The target was the ACT domain-containing protein from Cryobacterium arcticum.

Target sequence: MSGAFRDLSVLLADRPGSLAEFGRILGGAGVSLEGGGVFTHEGVAIAHFLVDHAERGRAALEAHGIGPVTISDVVTLRLDQDLPGQLGAFSQTVADAGISIRVQYSDHDHRLVLVVDPDRQAECLRIAAEWDAAREARHA

Starting minibinder sequence: GLAGTGQTLTMEKDFDPDATEDEYFRLAREAIDEFAEEYAEENGTDDEDLLKDIRVQFEDKFIKWYDNGEHLLSEDEAYFKAEIEV

Modelled complex:
Amino acid sequence: MSGAFRDLSVLLADRPGSLAEFGRILGGAGVSLEGGGVFTHEGVAIAHFLVDHAERGRAALEAHGIGPVTISDVVTLRLDQDLPGQLGAFSQTVADAGISIRVQYSDHDHRLVLVVDPDRQAECLRIAAEWDAAREARHA
Amino acid sequence: GLAGTGQTLTMEKDFDPDATEDEYFRLAREAIDEFAEEYAEENGTDDEDLLKDIRVQFEDKFIKWYDNGEHLLSEDEAYFKAEIEV
């Protein structure tokens, strides 16, 4: 299996050094972080990162007592960075299909990254592919 | 520093040579967790620092074994064996 990028999520201790430890463990396991972030709300810190080698990352984190780790497939697409309103327009198309976006961030290659419920993954992929095709047609 | 017990622990695991990287790492994680749980039960310990040390050491050994290509040495067998000291 090639190194497909997936979302890796875990709760982190809300204290100094937790993100540094997270990064050190993944780096020691040879796992690259290609986007995402950590968000703290009411004392709960949740990490979501786009990674290569997600199972390798989960194994390393859990060996160090950080977990449970959840791994999710993602949907990616590109937005025109010079056109305002693109996130809103794409997100409206997803909403019209009745699909909730659970997680959204950008990767290091200017792609929008989404996590949706697994039973909606295939439909969201089609929506994103149609969006990408339309975008490519505008730039042809 | 944790004071060591002076004990050598050995873990072994057979893998399907045709397994994917994801399968190797998932199955290794499960085997290492099972080893640590069994150790804790057999030794009557709930020392979380010791159990973490056991898991981390075996995980490090597994990563090196895998990255060195040792799982590819035989078409018929992918056999992991490691020793750690705690």

Every structure here was modeled, and every verdict on binding is a prediction from those models, not a measurement.

The first candidate was Glu21Lys. The binder's Glu21, on helix 1, lay against the target's His53, hydrogen-bonded to it, and formed a salt bridge with the target's Arg56. In the prediction, Glu21Lys seemed to diminish affinity. The candidate could not be placed reliably on the target, probably because a positive charge now faced that arginine. The starting design remained the incumbent.

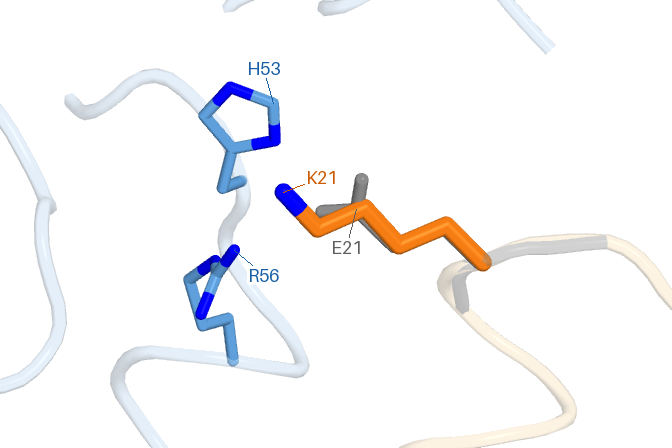
Glu21Lys overlaid on the starting pose near His53 and Arg56, with the old side chain gray, the new one orange and target residues blue. Each close-up shows one of several predicted models, with close polar atoms joined by dashes; the text follows the consensus of the predictions, so the two can differ.

Arg55Glu + Glu59Val changed helix 2, where the binder's Arg55 touched the target's Ala63 and its Glu59 touched the target's Ala59 and Ala63. The pair pushed predicted binding sharply upward and became the incumbent. Both new residues touched Ala63. Elsewhere, the binder's Arg29 moved against the like-charged target Arg58, and its Lys52 left the target's His64. Valine plausibly suited the nonpolar alanine patch better than a carboxylate, which is costly to strip of water, though neither change was tested alone.

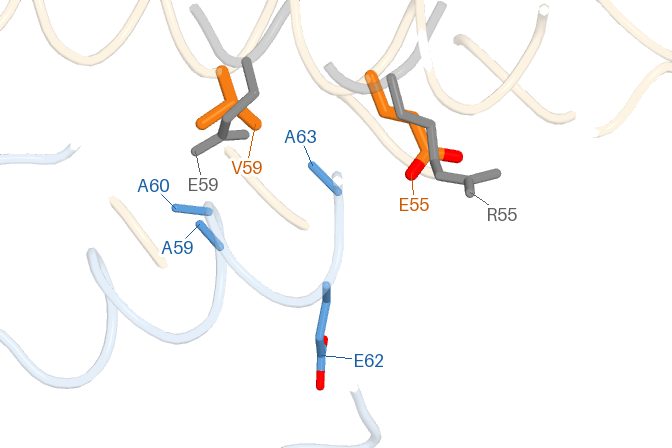
Arg55Glu + Glu59Val beside the target's Ala59, Ala60, Glu62 and Ala63.

Val59Lys + Ile63Trp replaced two nonpolar residues on helix 2, which rested on the target's Ala63 and Ala29, respectively. Modeling placed the candidate far below the incumbent, and it was dropped. No dependable binding arrangement emerged. A charge on the alanine patch, an oversized ring, or both could have been responsible.

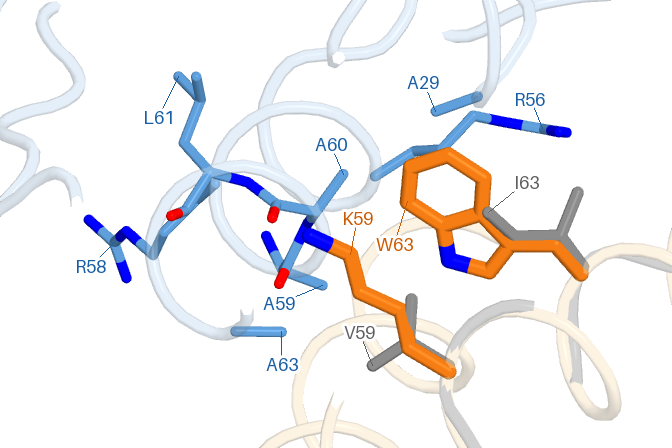
Val59Lys + Ile63Trp overlaid on the incumbent's pose near the target's Ala29, Ala59, Ala60 and Ala63.

Phe25Asp + Arg29Tyr altered helix 1. The binder's Phe25 lay across the target's Glu55 and Arg56, while its Arg29 touched the target's Arg58 and Ala59 and formed a salt bridge with Glu62. The mutant looked like a big step backward in the model and was discarded. Its position on the target was uncertain, perhaps because it had given up both a broad aromatic surface and a charge pair.

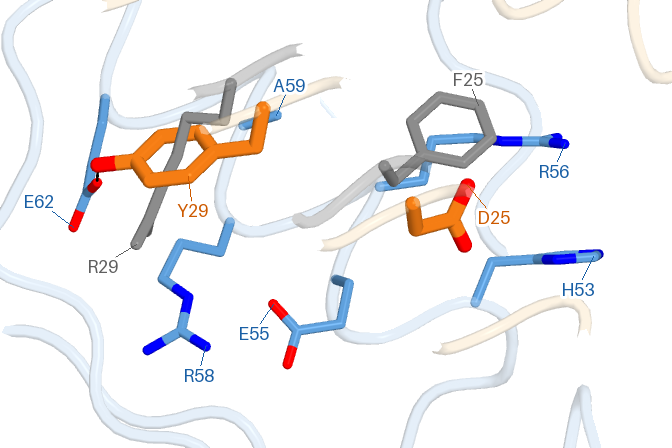
Phe25Asp + Arg29Tyr with the target's Glu55, Arg56, Arg58, Ala59 and Glu62.

Lys52Arg modified a helix 2 residue that touched the target's loop residue Gly65. The model predicted that binding would improve, and the candidate became the incumbent. Arg52 reached the target's His64 as well as Gly65. Its broad, flat guanidinium group likely covered more surface while preserving the charge.

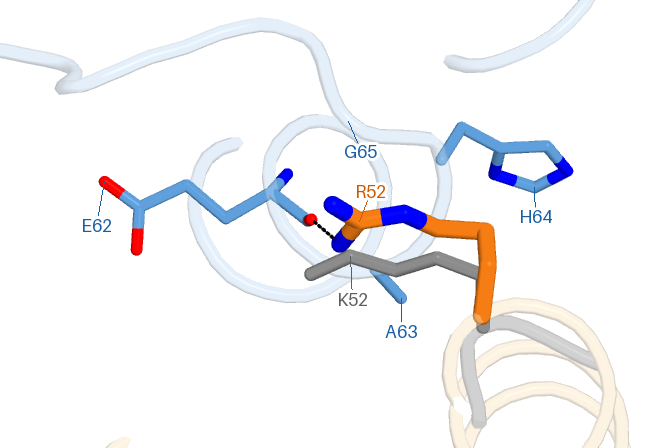
Lys52Arg beside the target's Glu62, Ala63, His64 and Gly65.

Glu21Lys + Arg29Asn replaced the binder's partner for the target's His53 and Arg56, along with an arginine then resting on the target's Ala59. For predicted binding, the pair was very harmful, and the incumbent stood. The model found no convincing placement. Glu21Lys had already hurt alone, so the cost of the shorter Asn29 remained unclear.

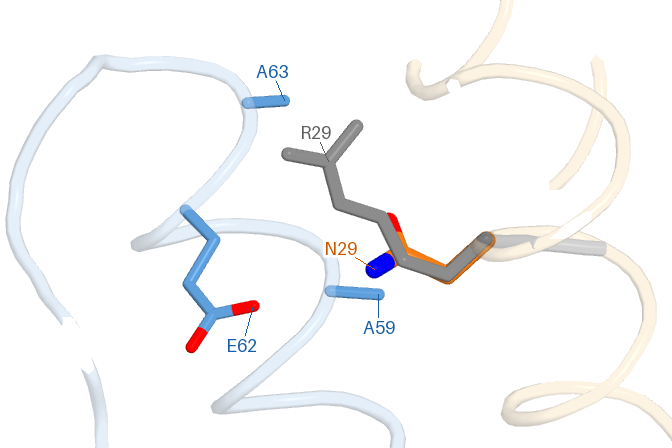
Arg29Asn, one of the two changes, overlaid on the incumbent's pose near the target's Ala59, Glu62 and Ala63.

Next came Asp22Ser + Phe25Leu. The binder's Asp22 formed a salt bridge with Arg6 on a target strand and touched the target's Glu55, while Phe25 covered Glu55 and Arg56. The changes seemed to diminish modeled affinity greatly and were not kept. The complex was poorly defined. Serine could not supply the charge, and leucine lacked the flat ring, so either loss might have mattered.

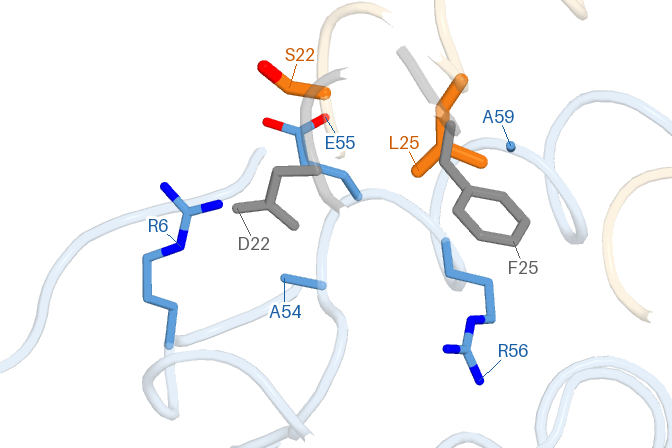
Asp22Ser + Phe25Leu with the target's Arg6, Glu55 and Arg56.

Val59Ile added one carbon to the binder side chain resting on the target's Ala63. It pushed predicted binding upward and was carried forward. Ile59 spanned the target's Ala59 and Ala63, probably filling the shallow nonpolar patch more completely. The binder's Arg52 also gained a hydrogen bond to the backbone of Ala63, while its Val56 lost contact with that residue.

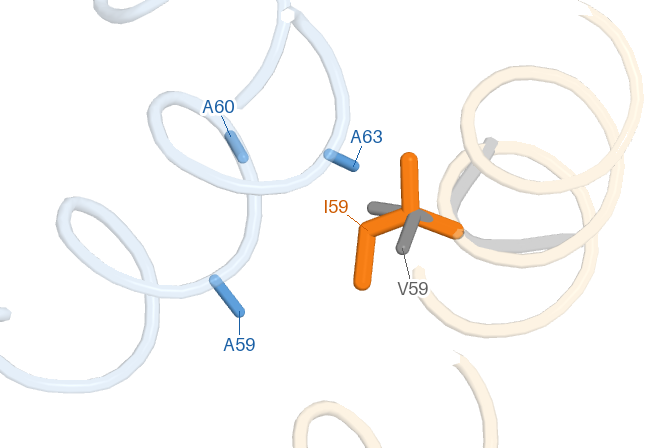
Val59Ile against the target's Ala59, Ala60 and Ala63.

Arg26Ala + Glu55Arg trimmed a helix 1 residue that only grazed the target's Glu55 and restored the binder's original arginine at position 55, where glutamate had touched the target's Ala63. The prediction placed the candidate above the incumbent, which it replaced. Ala26 stayed peripheral, while Arg55 touched Ala63 and hydrogen-bonded to its backbone. The binder's Arg52 lost its backbone bonds to the target's Glu62 and Ala63, and its Arg29 lost a contact with Glu62. Arginine can donate to a backbone carbonyl as glutamate cannot, which may have helped, but the two changes were not separated.

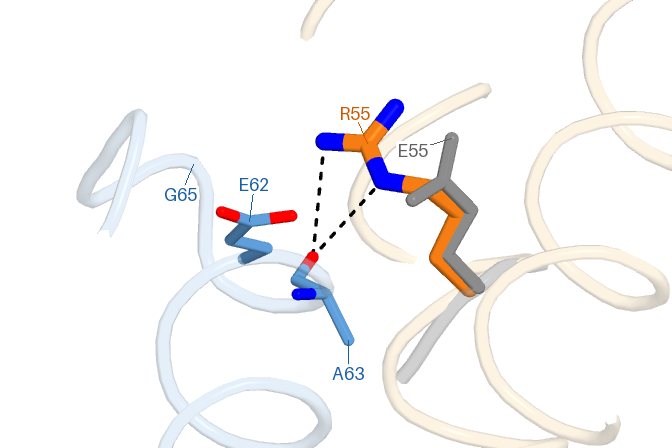
Glu55Arg, one of the two changes, beside the target's Glu62, Ala63 and Gly65.

Glu21Ala + Asp22Leu removed two neighboring binder acids, the first paired with the target's His53 and Arg56, the second with its Arg6 and Glu55. The mutant looked like a severe setback in the prediction and was set aside. It had no trustworthy docked position, presumably because nonpolar side chains could replace neither salt bridge.

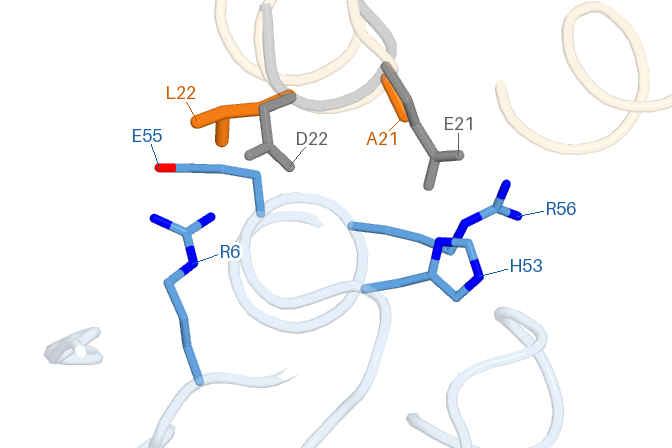
Glu21Ala + Asp22Leu overlaid on the incumbent's pose near the target's Arg6, His53, Glu55 and Arg56.

Phe25Gln + Asp67Glu changed the binder's ring over the target's Glu55 and Arg56, together with a helix 2 acid that formed a salt bridge with that same arginine. With both introduced, binding was expected to weaken greatly, so the incumbent stayed. The model settled on no clear arrangement. Both changes may have disturbed the fit around Arg56, but this candidate could not distinguish their effects.

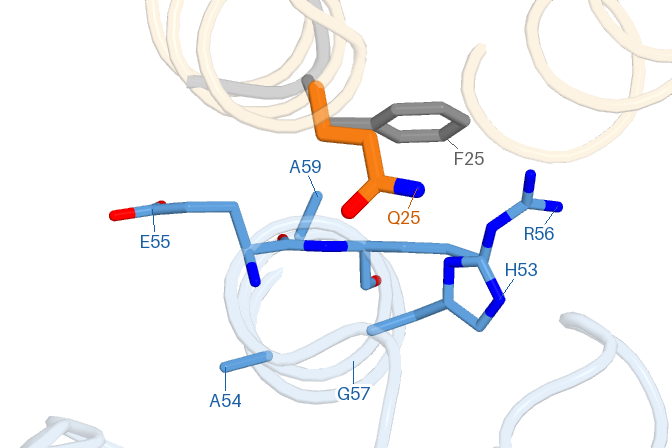
Phe25Gln, one of the two changes, overlaid on the incumbent's pose near the target's Glu55, Arg56 and Ala59.

Ile59His put a polar ring where the binder's isoleucine touched the target's Ala59 and Ala63. For modeled binding, the change was harmful, and it was rejected. His59 kept both contacts and added the target's Ala60. The binder's Arg29 and Val56 gained contacts with the target's Glu62 and Ala63, respectively, but its Glu21 lost the salt bridge to Arg56. Touching more residues did not help, perhaps because alanine side chains offered the ring's nitrogens no hydrogen-bond partners.

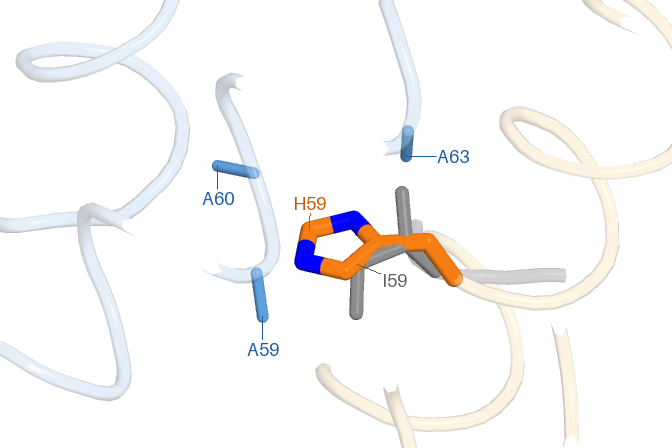
Ile59His against the target's Ala59, Ala60 and Ala63.

Glu21Gln + Asp67Gly neutralized both binder acids that paired with the target's Arg56, one of which also bonded to His53. The pair seemed to cut predicted affinity steeply and was abandoned. The binder's placement became uncertain. Glutamine could still form hydrogen bonds, so lost charge was a plausible cause, although glycine might also have loosened helix 2.

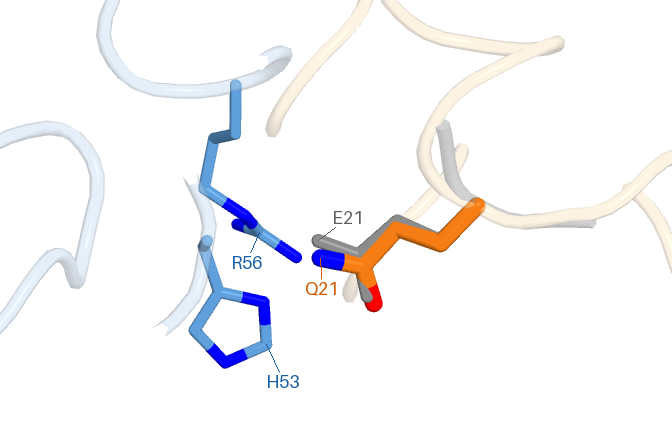
Glu21Gln, one of the two changes, overlaid on the incumbent's pose near the target's His53 and Arg56.

Tyr66Phe removed a hydroxyl from a helix 2 residue that only brushed the target's Arg56. Predicted binding basically went nowhere, and the incumbent was retained. Phe66 was just as marginal a contact, suggesting that the hydroxyl had contributed little.

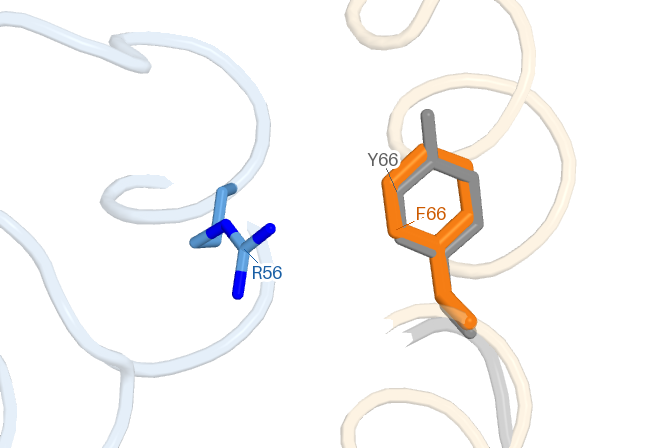
Tyr66Phe near the target's Arg56.

Val56Leu + Asp67Glu lengthened two helix 2 side chains, the valine touching the target's His64 and the aspartate paired with its Arg56. Modeling put the candidate well below the incumbent, and it went no further. Leu56 touched the target's Ala63 as well as His64, and Glu67 kept the salt bridge, but the binder's Arg55 lost its backbone hydrogen bond to Ala63. Extra length may have shifted the helix, though the contacts did not fully explain so large a drop.

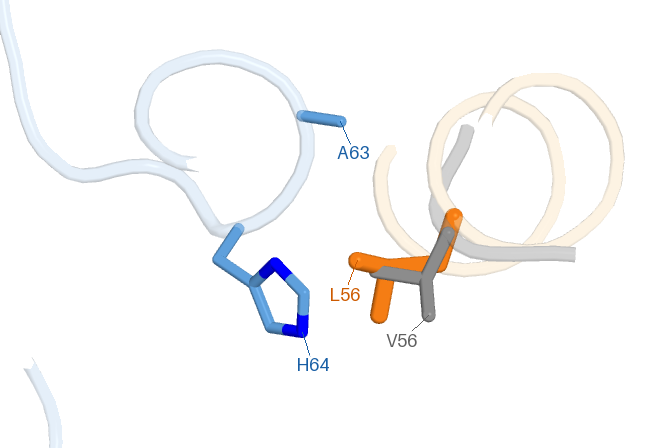
Val56Leu, one of the two changes, beside the target's Ala63 and His64.

Phe25Gln was then tried alone, replacing the binder's ring over the target's Glu55 and Arg56. The mutant looked like a major step backward in the prediction and was not adopted. No reliable complex was found, so this change sufficed without Asp67Glu. A flexible amide probably could not match the ring's broad contact with the nonpolar stems of those target side chains.

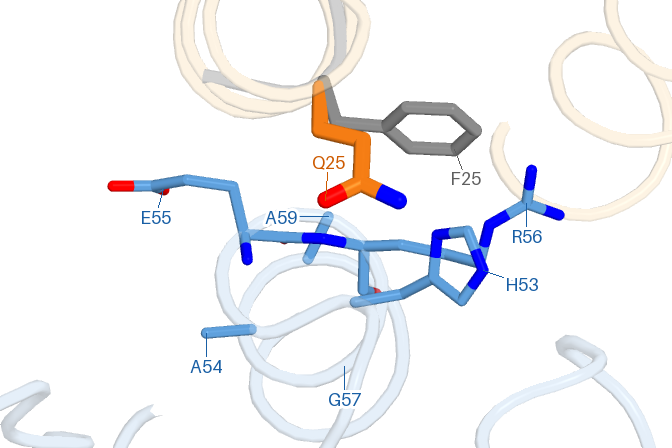
Phe25Gln overlaid on the incumbent's pose near the target's Glu55, Arg56 and Ala59.

The best design was the incumbent established by Arg26Ala + Glu55Arg. It differed from the start by Arg26Ala + Lys52Arg + Glu59Ile, had a confidently modeled interface, and was predicted to bind far better.

Final sequence: GLAGTGQTLTMEKDFDPDATEDEYFALAREAIDEFAEEYAEENGTDDEDLLRDIRVQFIDKFIKWYDNGEHLLSEDEAYFKAEIEV

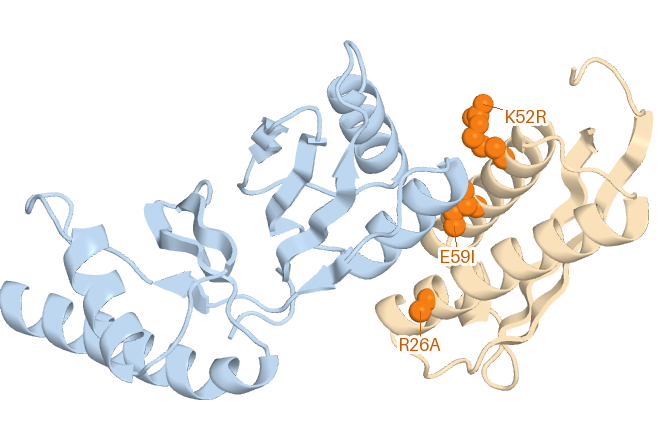
The final complex, with the target pale blue, the binder pale orange and side chains that differ from the start as orange spheres.

Overall, the predictions favored a binder with acids facing the target's arginines and nonpolar side chains covering its alanines. On helix 1, they favored Glu21 for the target's His53 and Arg56, and Phe25 over its Glu55 and Arg56, each supported by a single change. The binder's Asp22, Arg29 and Asp67 paired with the target's Arg6, Glu62 and Arg56 and looked worth keeping, though they were only changed in combinations.

On helix 2, the predictions favored isoleucine at 59 for the target's Ala59 and Ala63, and arginine at 52 beside its His64. More tentatively, they supported the binder's Arg55 for the backbone of Ala63, Val56 against His64 and Ile63 against Ala29. They argued against removing the acids, losing the ring at 25, or placing charged or polar groups at 59.